# Side-chain changes in a nanobody directed at Bacillus cereus methylthioribulose-1-phosphate dehydratase

The surface covered by this nanobody (VHH) comprises the N-terminal helix of Bacillus cereus methylthioribulose-1-phosphate dehydratase and the loops and strands beside it. The helix presents aromatic side chains, while its surroundings offer aliphatic patches, backbone hydrogen-bonding groups and some charge. All structures and binding outcomes described here are computed predictions, and none comes from an experiment.

Target sequence: MKQLFRQWYDLSEIKKELTTRNWFPATSGNISIKVSHEPLTFLITASGKDKTKTTPDDFLLVDHLGVPVLETELRPSAETILHTHIYNNTNAGCVLHVHTTDNNVITNLYSDAVTLQNQEIIKALDIWEEGATINIPIIENHAHIPTLGENFRKHIQGDSGAVLIRNHGITVWGRDSFDAKKRLEAYEFLFQFHIKLLSIQGGVSNGANSYS

Starting binder sequence: QVQLVESGGALVQPGGSLRLSCAASGFTSDVFMMRWYRQAPGKEREWVAAIFWDIDFTTYEDSVKGRFTISRDDARNTVYLQMNSLKPEDTAVYYCAAREFYEDSRGVLLGGVTHWGQGTQVTVSS

Numbering is sequential along each chain rather than by an antibody scheme. In the starting model, binder CDR2 residues Phe52, Ile55 and Phe57 cover target helix residues Phe5, Trp8 and Tyr9. Binder Arg35, Trp47 and Ala50 surround target Pro56, and binder Asp62 pairs with target Lys53. CDR3 reaches target Met1, Leu4, Pro39 and Leu70. Each mutant carries changes in the binder and is compared with the incumbent, the best design so far, initially the starting sequence.

(1) The mutant p.Phe32Glu + p.Met33Leu + p.Thr59Asn underperforms in silico. In the incumbent, CDR1 residues Phe32 and Met33 graze target Phe5 and Pro56, respectively, and CDR2 Thr59 hydrogen-bonds to the backbone of target Thr54. A carboxylate near an aromatic ring, or disruption of that bond, could be costly, but the mutant is not placed reliably enough to tell.

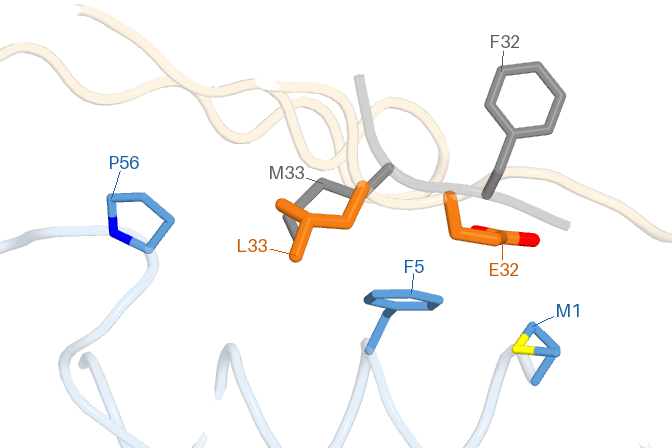
Binder changes p.Phe32Glu + p.Met33Leu are shown with target Met1, Phe5 and Pro56, with old side chains gray, new ones orange and target residues blue. These views use one predicted model apiece and draw its polar contacts as dashes; some don't hold up in repeat predictions, and the text doesn't count them.

(2) The combination p.Val31Tyr + p.Met33Val + p.Leu109Ile is predicted to be neutral and is not retained. The original side chains make only marginal contact: CDR1 Val31 and Met33 with target Phe5 and Pro56, and CDR3 Leu109 with target Met1, Leu61 and Val69. There may be little packing to lose, although the mutant's own contacts are uncertain.

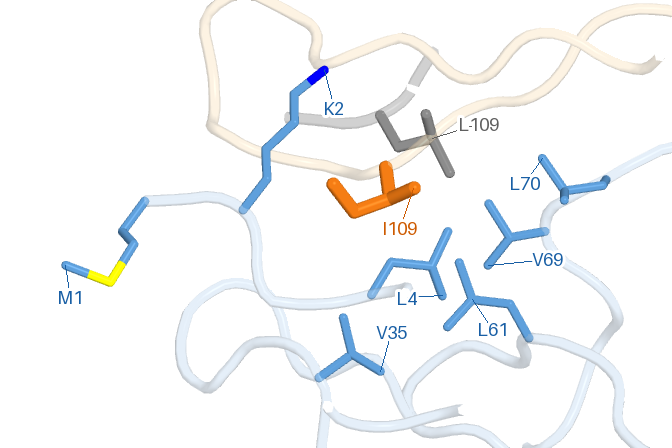
Binder change p.Leu109Ile is shown with target residues including Met1, Leu61 and Val69.

(3) With p.Phe101Trp + p.Glu103Met + p.Leu109Phe, the nanobody is a poorer predicted binder. In the incumbent's CDR3, Phe101 rests against target Met1, Leu4 and Leu70, Glu103 also meets Met1, and Leu109 lies loosely nearby. Larger rings might crowd this hydrophobic patch, but no dependable arrangement emerges to confirm it.

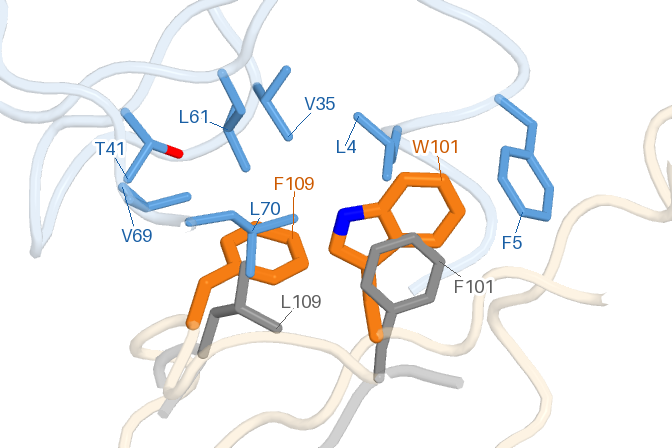
Binder changes p.Leu109Phe + p.Phe101Trp are shown with target residues including Leu4, Leu61 and Leu70.

(4) The mutant p.Val31Tyr + p.Ile55Val + p.Leu109Ile performs about as well as the incumbent in silico. Binder Tyr31 extends a slight contact with target Phe5 into packing against Met1, Lys2 and Phe5. Binder Ile109 settles among target Met1, Leu4, Val35 and Leu61, while binder Val55 keeps target Phe5 and exchanges Tyr9 for Arg6. Binder Asp54 gains a salt bridge to target Lys2, binder Phe57 reaches target Trp8, and binder Arg99 replaces Phe101 against target Leu70. These richer contacts do not explain the unchanged result, and the incumbent stays.

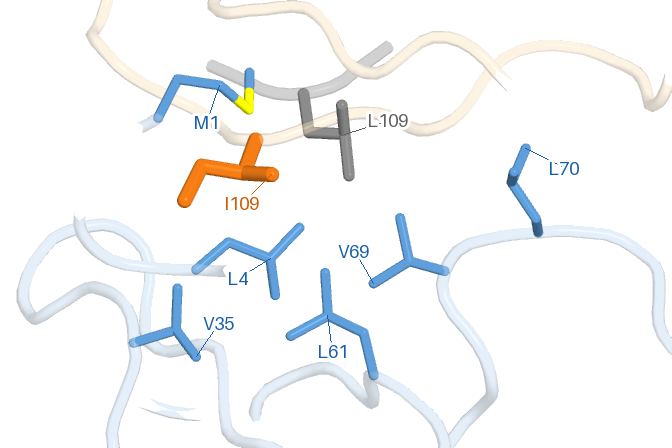
Binder change p.Leu109Ile is shown with target residues including Met1, Leu4, Val35 and Leu61.

(5) The calculation disfavors p.Val31Leu + p.Phe101Tyr + p.Gly111Glu. The changes enlarge binder Val31 beside target Phe5, add a hydroxyl to the ring facing target Leu4 and Leu70, and introduce charge where binder Gly111 skirts target Val69 and Leu70. Polar groups may be expensive to bury there, though the mutant's position is unresolved.

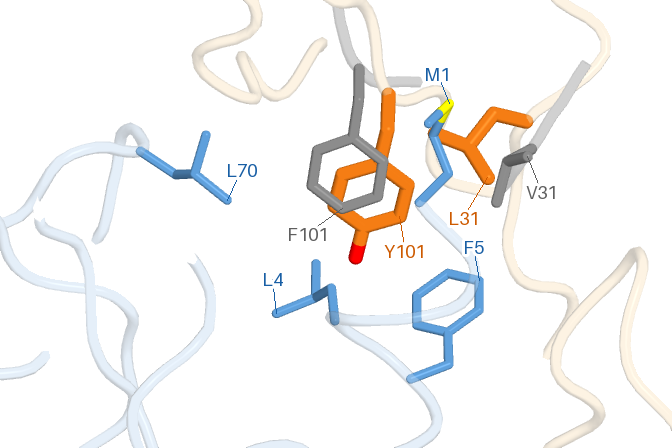
Binder changes p.Phe101Tyr + p.Val31Leu are shown with target Met1, Leu4, Phe5 and Leu70.

(6) The pair p.Leu109Ile + p.Gly112Phe is predicted to impair binding. CDR3 Gly112 originally brushes target Leu70 and Glu71, and the new contacts cannot be assigned. Because binder Ile109 also occurs in neutral mutants, suspicion falls on Phe112, which adds bulk and restricts the backbone, but that change is not tested alone.

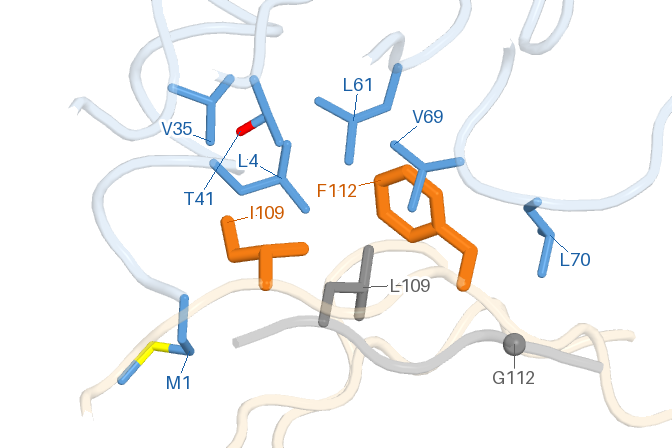
Binder changes p.Leu109Ile + p.Gly112Phe are shown with target residues including Leu61, Val69 and Leu70.

(7) The mutant p.Ile55Tyr + p.Glu103Trp + p.Leu109Trp underperforms in silico. Binder Ile55 originally fits against target Phe5 and Tyr9, while binder Glu103 and Leu109 lie by target Met1. Large aromatics at all these sites may exceed the available room, an inference made without a trustworthy model of the complex.

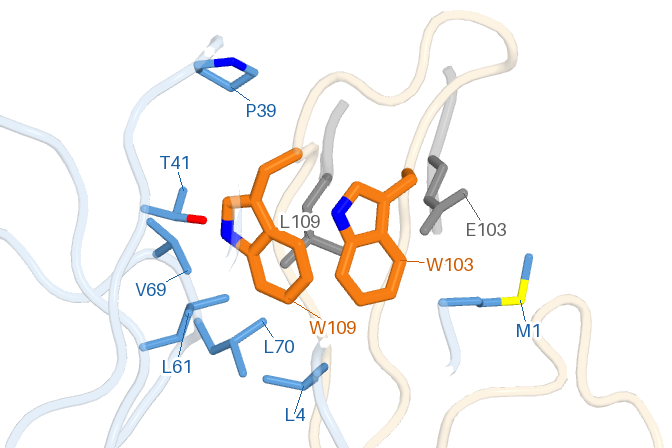
Binder changes p.Leu109Trp + p.Glu103Trp are shown with target residues including Met1, Leu4 and Leu61.

(8) The set p.Phe32Ile + p.Asp54Gln + p.Glu103Trp is predicted to be deleterious. In the incumbent, Phe32 and Asp54 lightly touch target Phe5 and Lys2, respectively, and Glu103 lies against target Met1. Removing acidic groups could weaken attraction to the target's lysine and amino terminus, but the mutant has no well-defined placement.

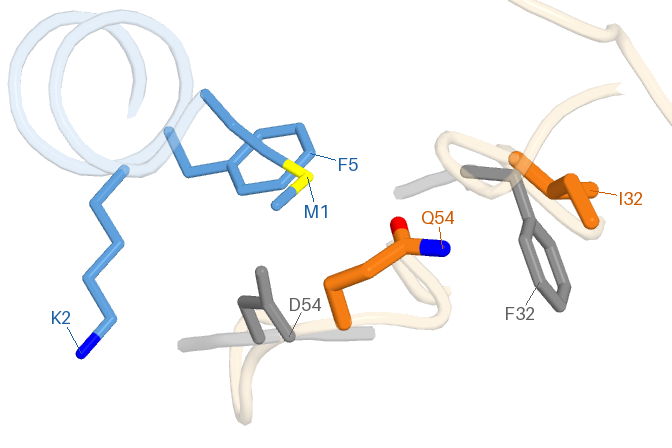
Binder changes p.Asp54Gln + p.Phe32Ile are shown with target Met1, Lys2 and Phe5.

(9) The mutant p.Val31Thr + p.Trp53Ser + p.Leu109Ile outperforms the incumbent in silico by a wide margin and replaces it. Previously marginal positions now pack, binder Thr31 against target Met1 and Phe5, and binder Ile109 against target Met1, Leu4 and Leu61. In CDR2, Trp53 has no stable target contact before the change, whereas Ser53 just reaches target Phe5. Compact side chains may let the loops seat more closely. Ile109 brings no gain in earlier combinations, so the benefit can be assigned only to the set.

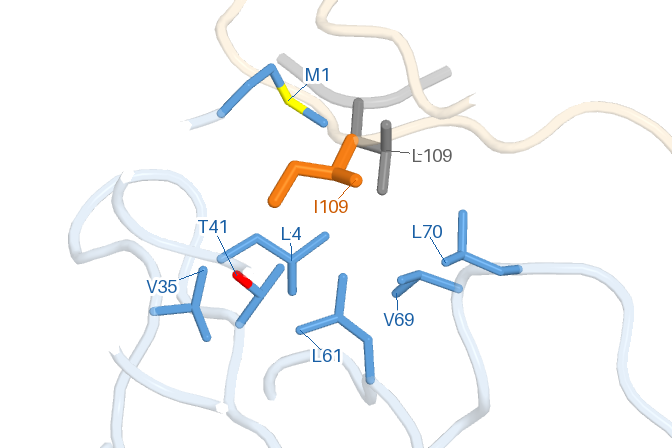
Binder change p.Leu109Ile is shown with target residues including Met1, Leu4 and Leu61.

(10) The combination p.Thr31Met + p.Phe52Arg + p.Leu110Ile is strongly disfavored by the calculation. In the incumbent, Phe52 lies against target Phe5 and Trp8, Thr31 meets target Met1 and Phe5, and Leu110 grazes target Leu70. Replacing a ring in the aromatic cluster with a charged group is a plausible cause, although the mutant's contacts are indeterminate.

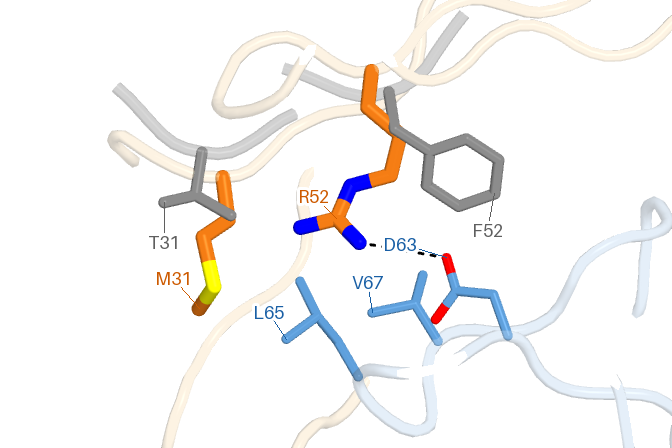
Binder changes p.Phe52Arg + p.Thr31Met are shown with target Asp63, Leu65 and Val67, with the old binder superposed on the new pose.

(11) The changes p.Ser53Phe + p.Thr59Gln + p.Glu103Phe are predicted to be neutral together and are not kept. Binder Gln59 packs against target Thr54 and hydrogen-bonds to the Thr55 backbone, where the incumbent's Thr59 makes only light contact. Binder Phe103 adds target Leu4 to its Met1 contact, while binder Phe53 remains peripheral. The gains may be offset elsewhere, since binder Ala50 leaves target Pro56, and binder Phe101 and Ile109 leave target Met1.

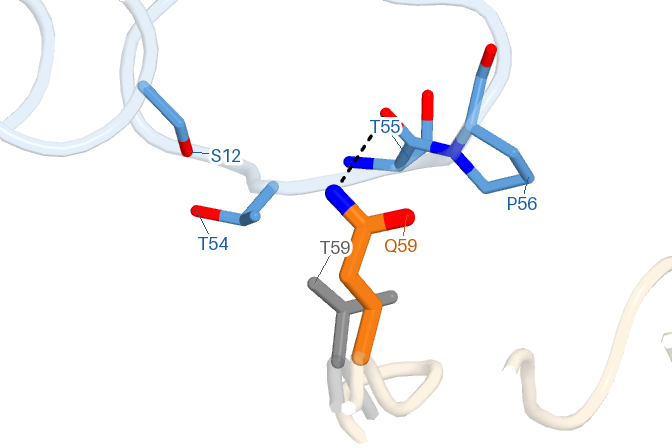
Binder change p.Thr59Gln is shown with target Ser12, Thr54, Thr55 and Pro56.

(12) The calculation neither favors nor disfavors p.Phe32Leu + p.Ala50Pro + p.Gly107Trp, so the incumbent stands. None of the new side chains holds a steady target contact, and the packing of binder Ala50 against target Pro56 disappears. The nanobody shifts, so that its Met33 meets target Phe5 as its Thr31 and Ile55 withdraw, and its Ile51 reaches target Trp8 and Thr55. One set of contacts appears to compensate for another.

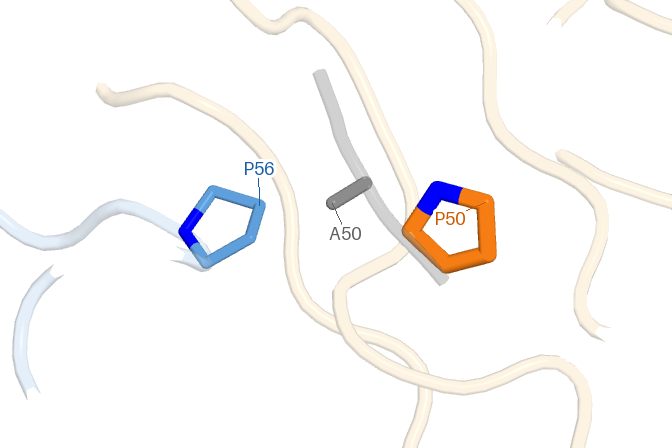
Binder change p.Ala50Pro is shown with target Pro56.

(13) The mutant p.Ile55Val + p.Val108Gln is a much better predicted binder and becomes the incumbent. Binder Val55 engages target Phe5 and Tyr9, whereas Ile55 in the outgoing incumbent engages only Phe5. CDR3 Gln108 extends a slight contact with target Pro39 to Thr41 and Val69. Binder Phe52 and Phe57 gain target Pro56 and Thr54, respectively, though binder Phe101 loses target Met1. The shorter valine may help CDR2 settle, but its presence in neutral mutant 4 suggests that Gln108 or the surrounding sequence also matters.

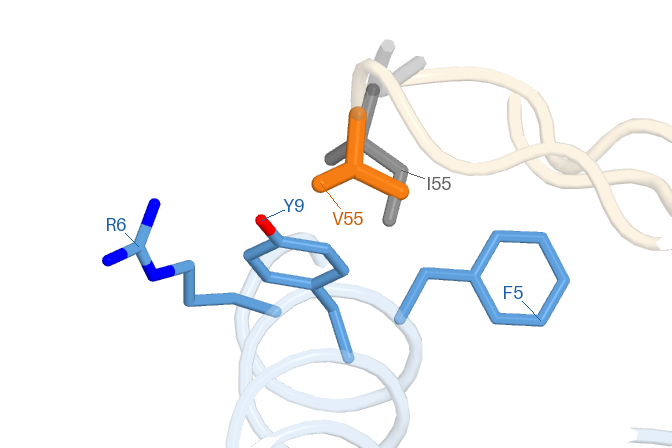
Binder change p.Ile55Val is shown with target Phe5, Arg6 and Tyr9.

(14) The set p.Phe52Lys + p.Asp56Leu + p.Tyr102Ala is predicted to impair binding severely. The incumbent's Phe52 bridges target Phe5, Trp8 and Pro56, whereas its Asp56 and Tyr102 only skim target Tyr9 and Met1. No reliable complex results. As in mutant 10, a flexible cation seems a poor substitute for the ring, though accompanying changes may contribute in both cases.

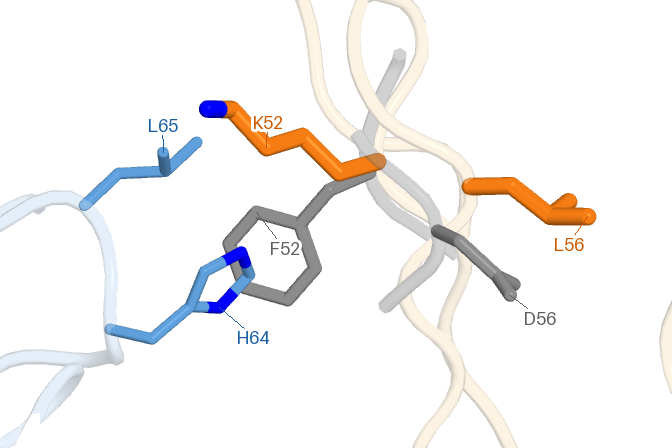
Binder changes p.Phe52Lys + p.Asp56Leu are shown with target His64 and Leu65, with the old binder superposed on the new pose.

(15) The mutant p.Asp56Met + p.Tyr102Leu + p.Gln108Tyr greatly underperforms in silico. Binder Tyr108 gains packing against target Ser36, Glu38 and Pro39, but binder positions 56 and 102 lose their light contacts. Binder Met33 and Phe52 also release target Pro56, and binder Phe57 releases target Trp8. New packing at the edge may come at the expense of the center.

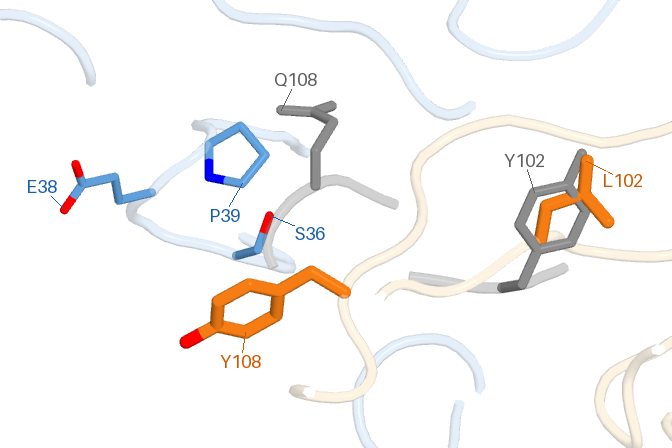
Binder changes p.Gln108Tyr + p.Tyr102Leu are shown with target Ser36, Glu38 and Pro39, with the old binder superposed on the new pose.

(16) The combination p.Met33Asp + p.Arg106Gly + p.Ile109Leu is predicted to be highly deleterious. In the incumbent, Met33 contacts target Trp8 and Pro56, Ile109 contacts target Met1 and Leu61, and CDR3 Arg106 brushes target Glu38 and Pro39. Burying an aspartate and reverting to leucine could both hurt, but the mutant's geometry is too uncertain to say.

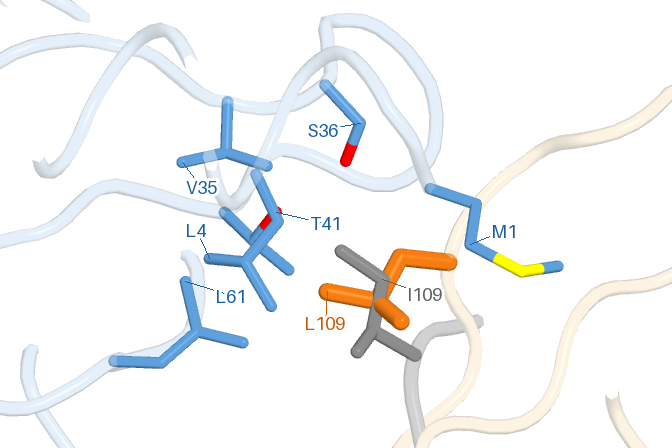
Binder change p.Ile109Leu is shown with target residues including Met1, Leu4 and Leu61.

(17) The mutant p.Met33Gln + p.Arg106Ser + p.Leu110Thr is favored by the calculation and is carried forward. Binder Gln33 lies against target Phe5, replacing the methionine's contacts with target Trp8 and Pro56. Binder Ser106 and Thr110 remain marginal at target Pro39 and Leu70, and binder Phe57 loses target Trp8. Small polar residues may suit the rim of CDR3, but the contacts do not clearly explain the gain.

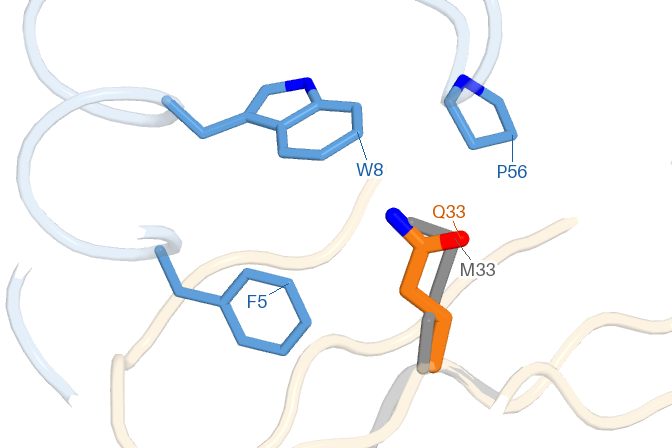
Binder change p.Met33Gln is shown with target Phe5, Trp8 and Pro56.

The best design overall is mutant 17, a far better predicted binder than the start, with a confidently modelled interface. It carries p.Val31Thr + p.Met33Gln + p.Trp53Ser + p.Ile55Val + p.Arg106Ser + p.Val108Gln + p.Leu109Ile + p.Leu110Thr.

Final binder sequence: QVQLVESGGALVQPGGSLRLSCAASGFTSDTFQMRWYRQAPGKEREWVAAIFSDVDFTTYEDSVKGRFTISRDDARNTVYLQMNSLKPEDTAVYYCAAREFYEDSSGQITGGVTHWGQGTQVTVSS

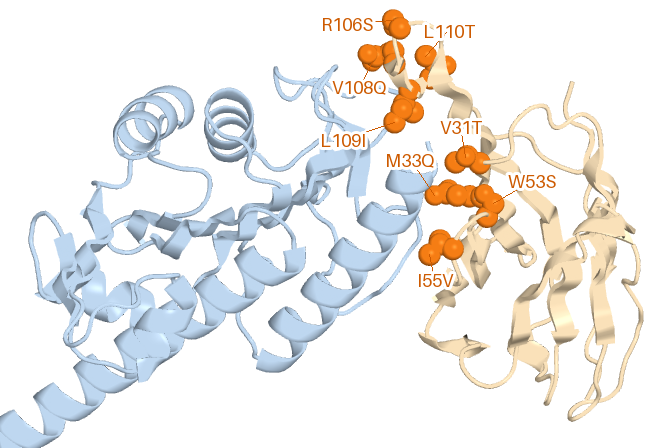
The whole final complex is shown with the target pale blue, the binder pale orange and side chains that differ from the start as orange spheres.

Against this target, the predictions favor closely fitted, largely hydrophobic coverage of the helix. Binder Phe52 spans target Phe5, Trp8 and Pro56, binder Phe57 covers target Tyr9 and Ser12, and the binder's compact Thr31 and Val55 join its uncharged Gln33 around target Phe5. The target loop from Lys53 to Asp57 takes mixed chemistry: packing from binder Trp47 and Ala50, a backbone hydrogen bond from binder Thr59, and salt bridges from binder Asp62 and Arg35 to target Lys53 and Asp57, respectively. In CDR3, the favored residues are Phe101 against target Leu4, Phe5 and Leu70, beta-branched Ile109 against target Met1 and Leu61, and neutral polar side chains at rim positions 106, 108 and 110.

The calculations disfavor mutants with positive charge at binder position 52, acidic residues at 32, 33 or 111, larger rings at 101, or aromatics at 55, 108, 109 or 112. Because every change is tested in combination, these preferences remain inferences. Added contacts alone do not ensure a predicted gain, particularly when packing around target Phe5, Trp8 and Pro56 is given up in exchange.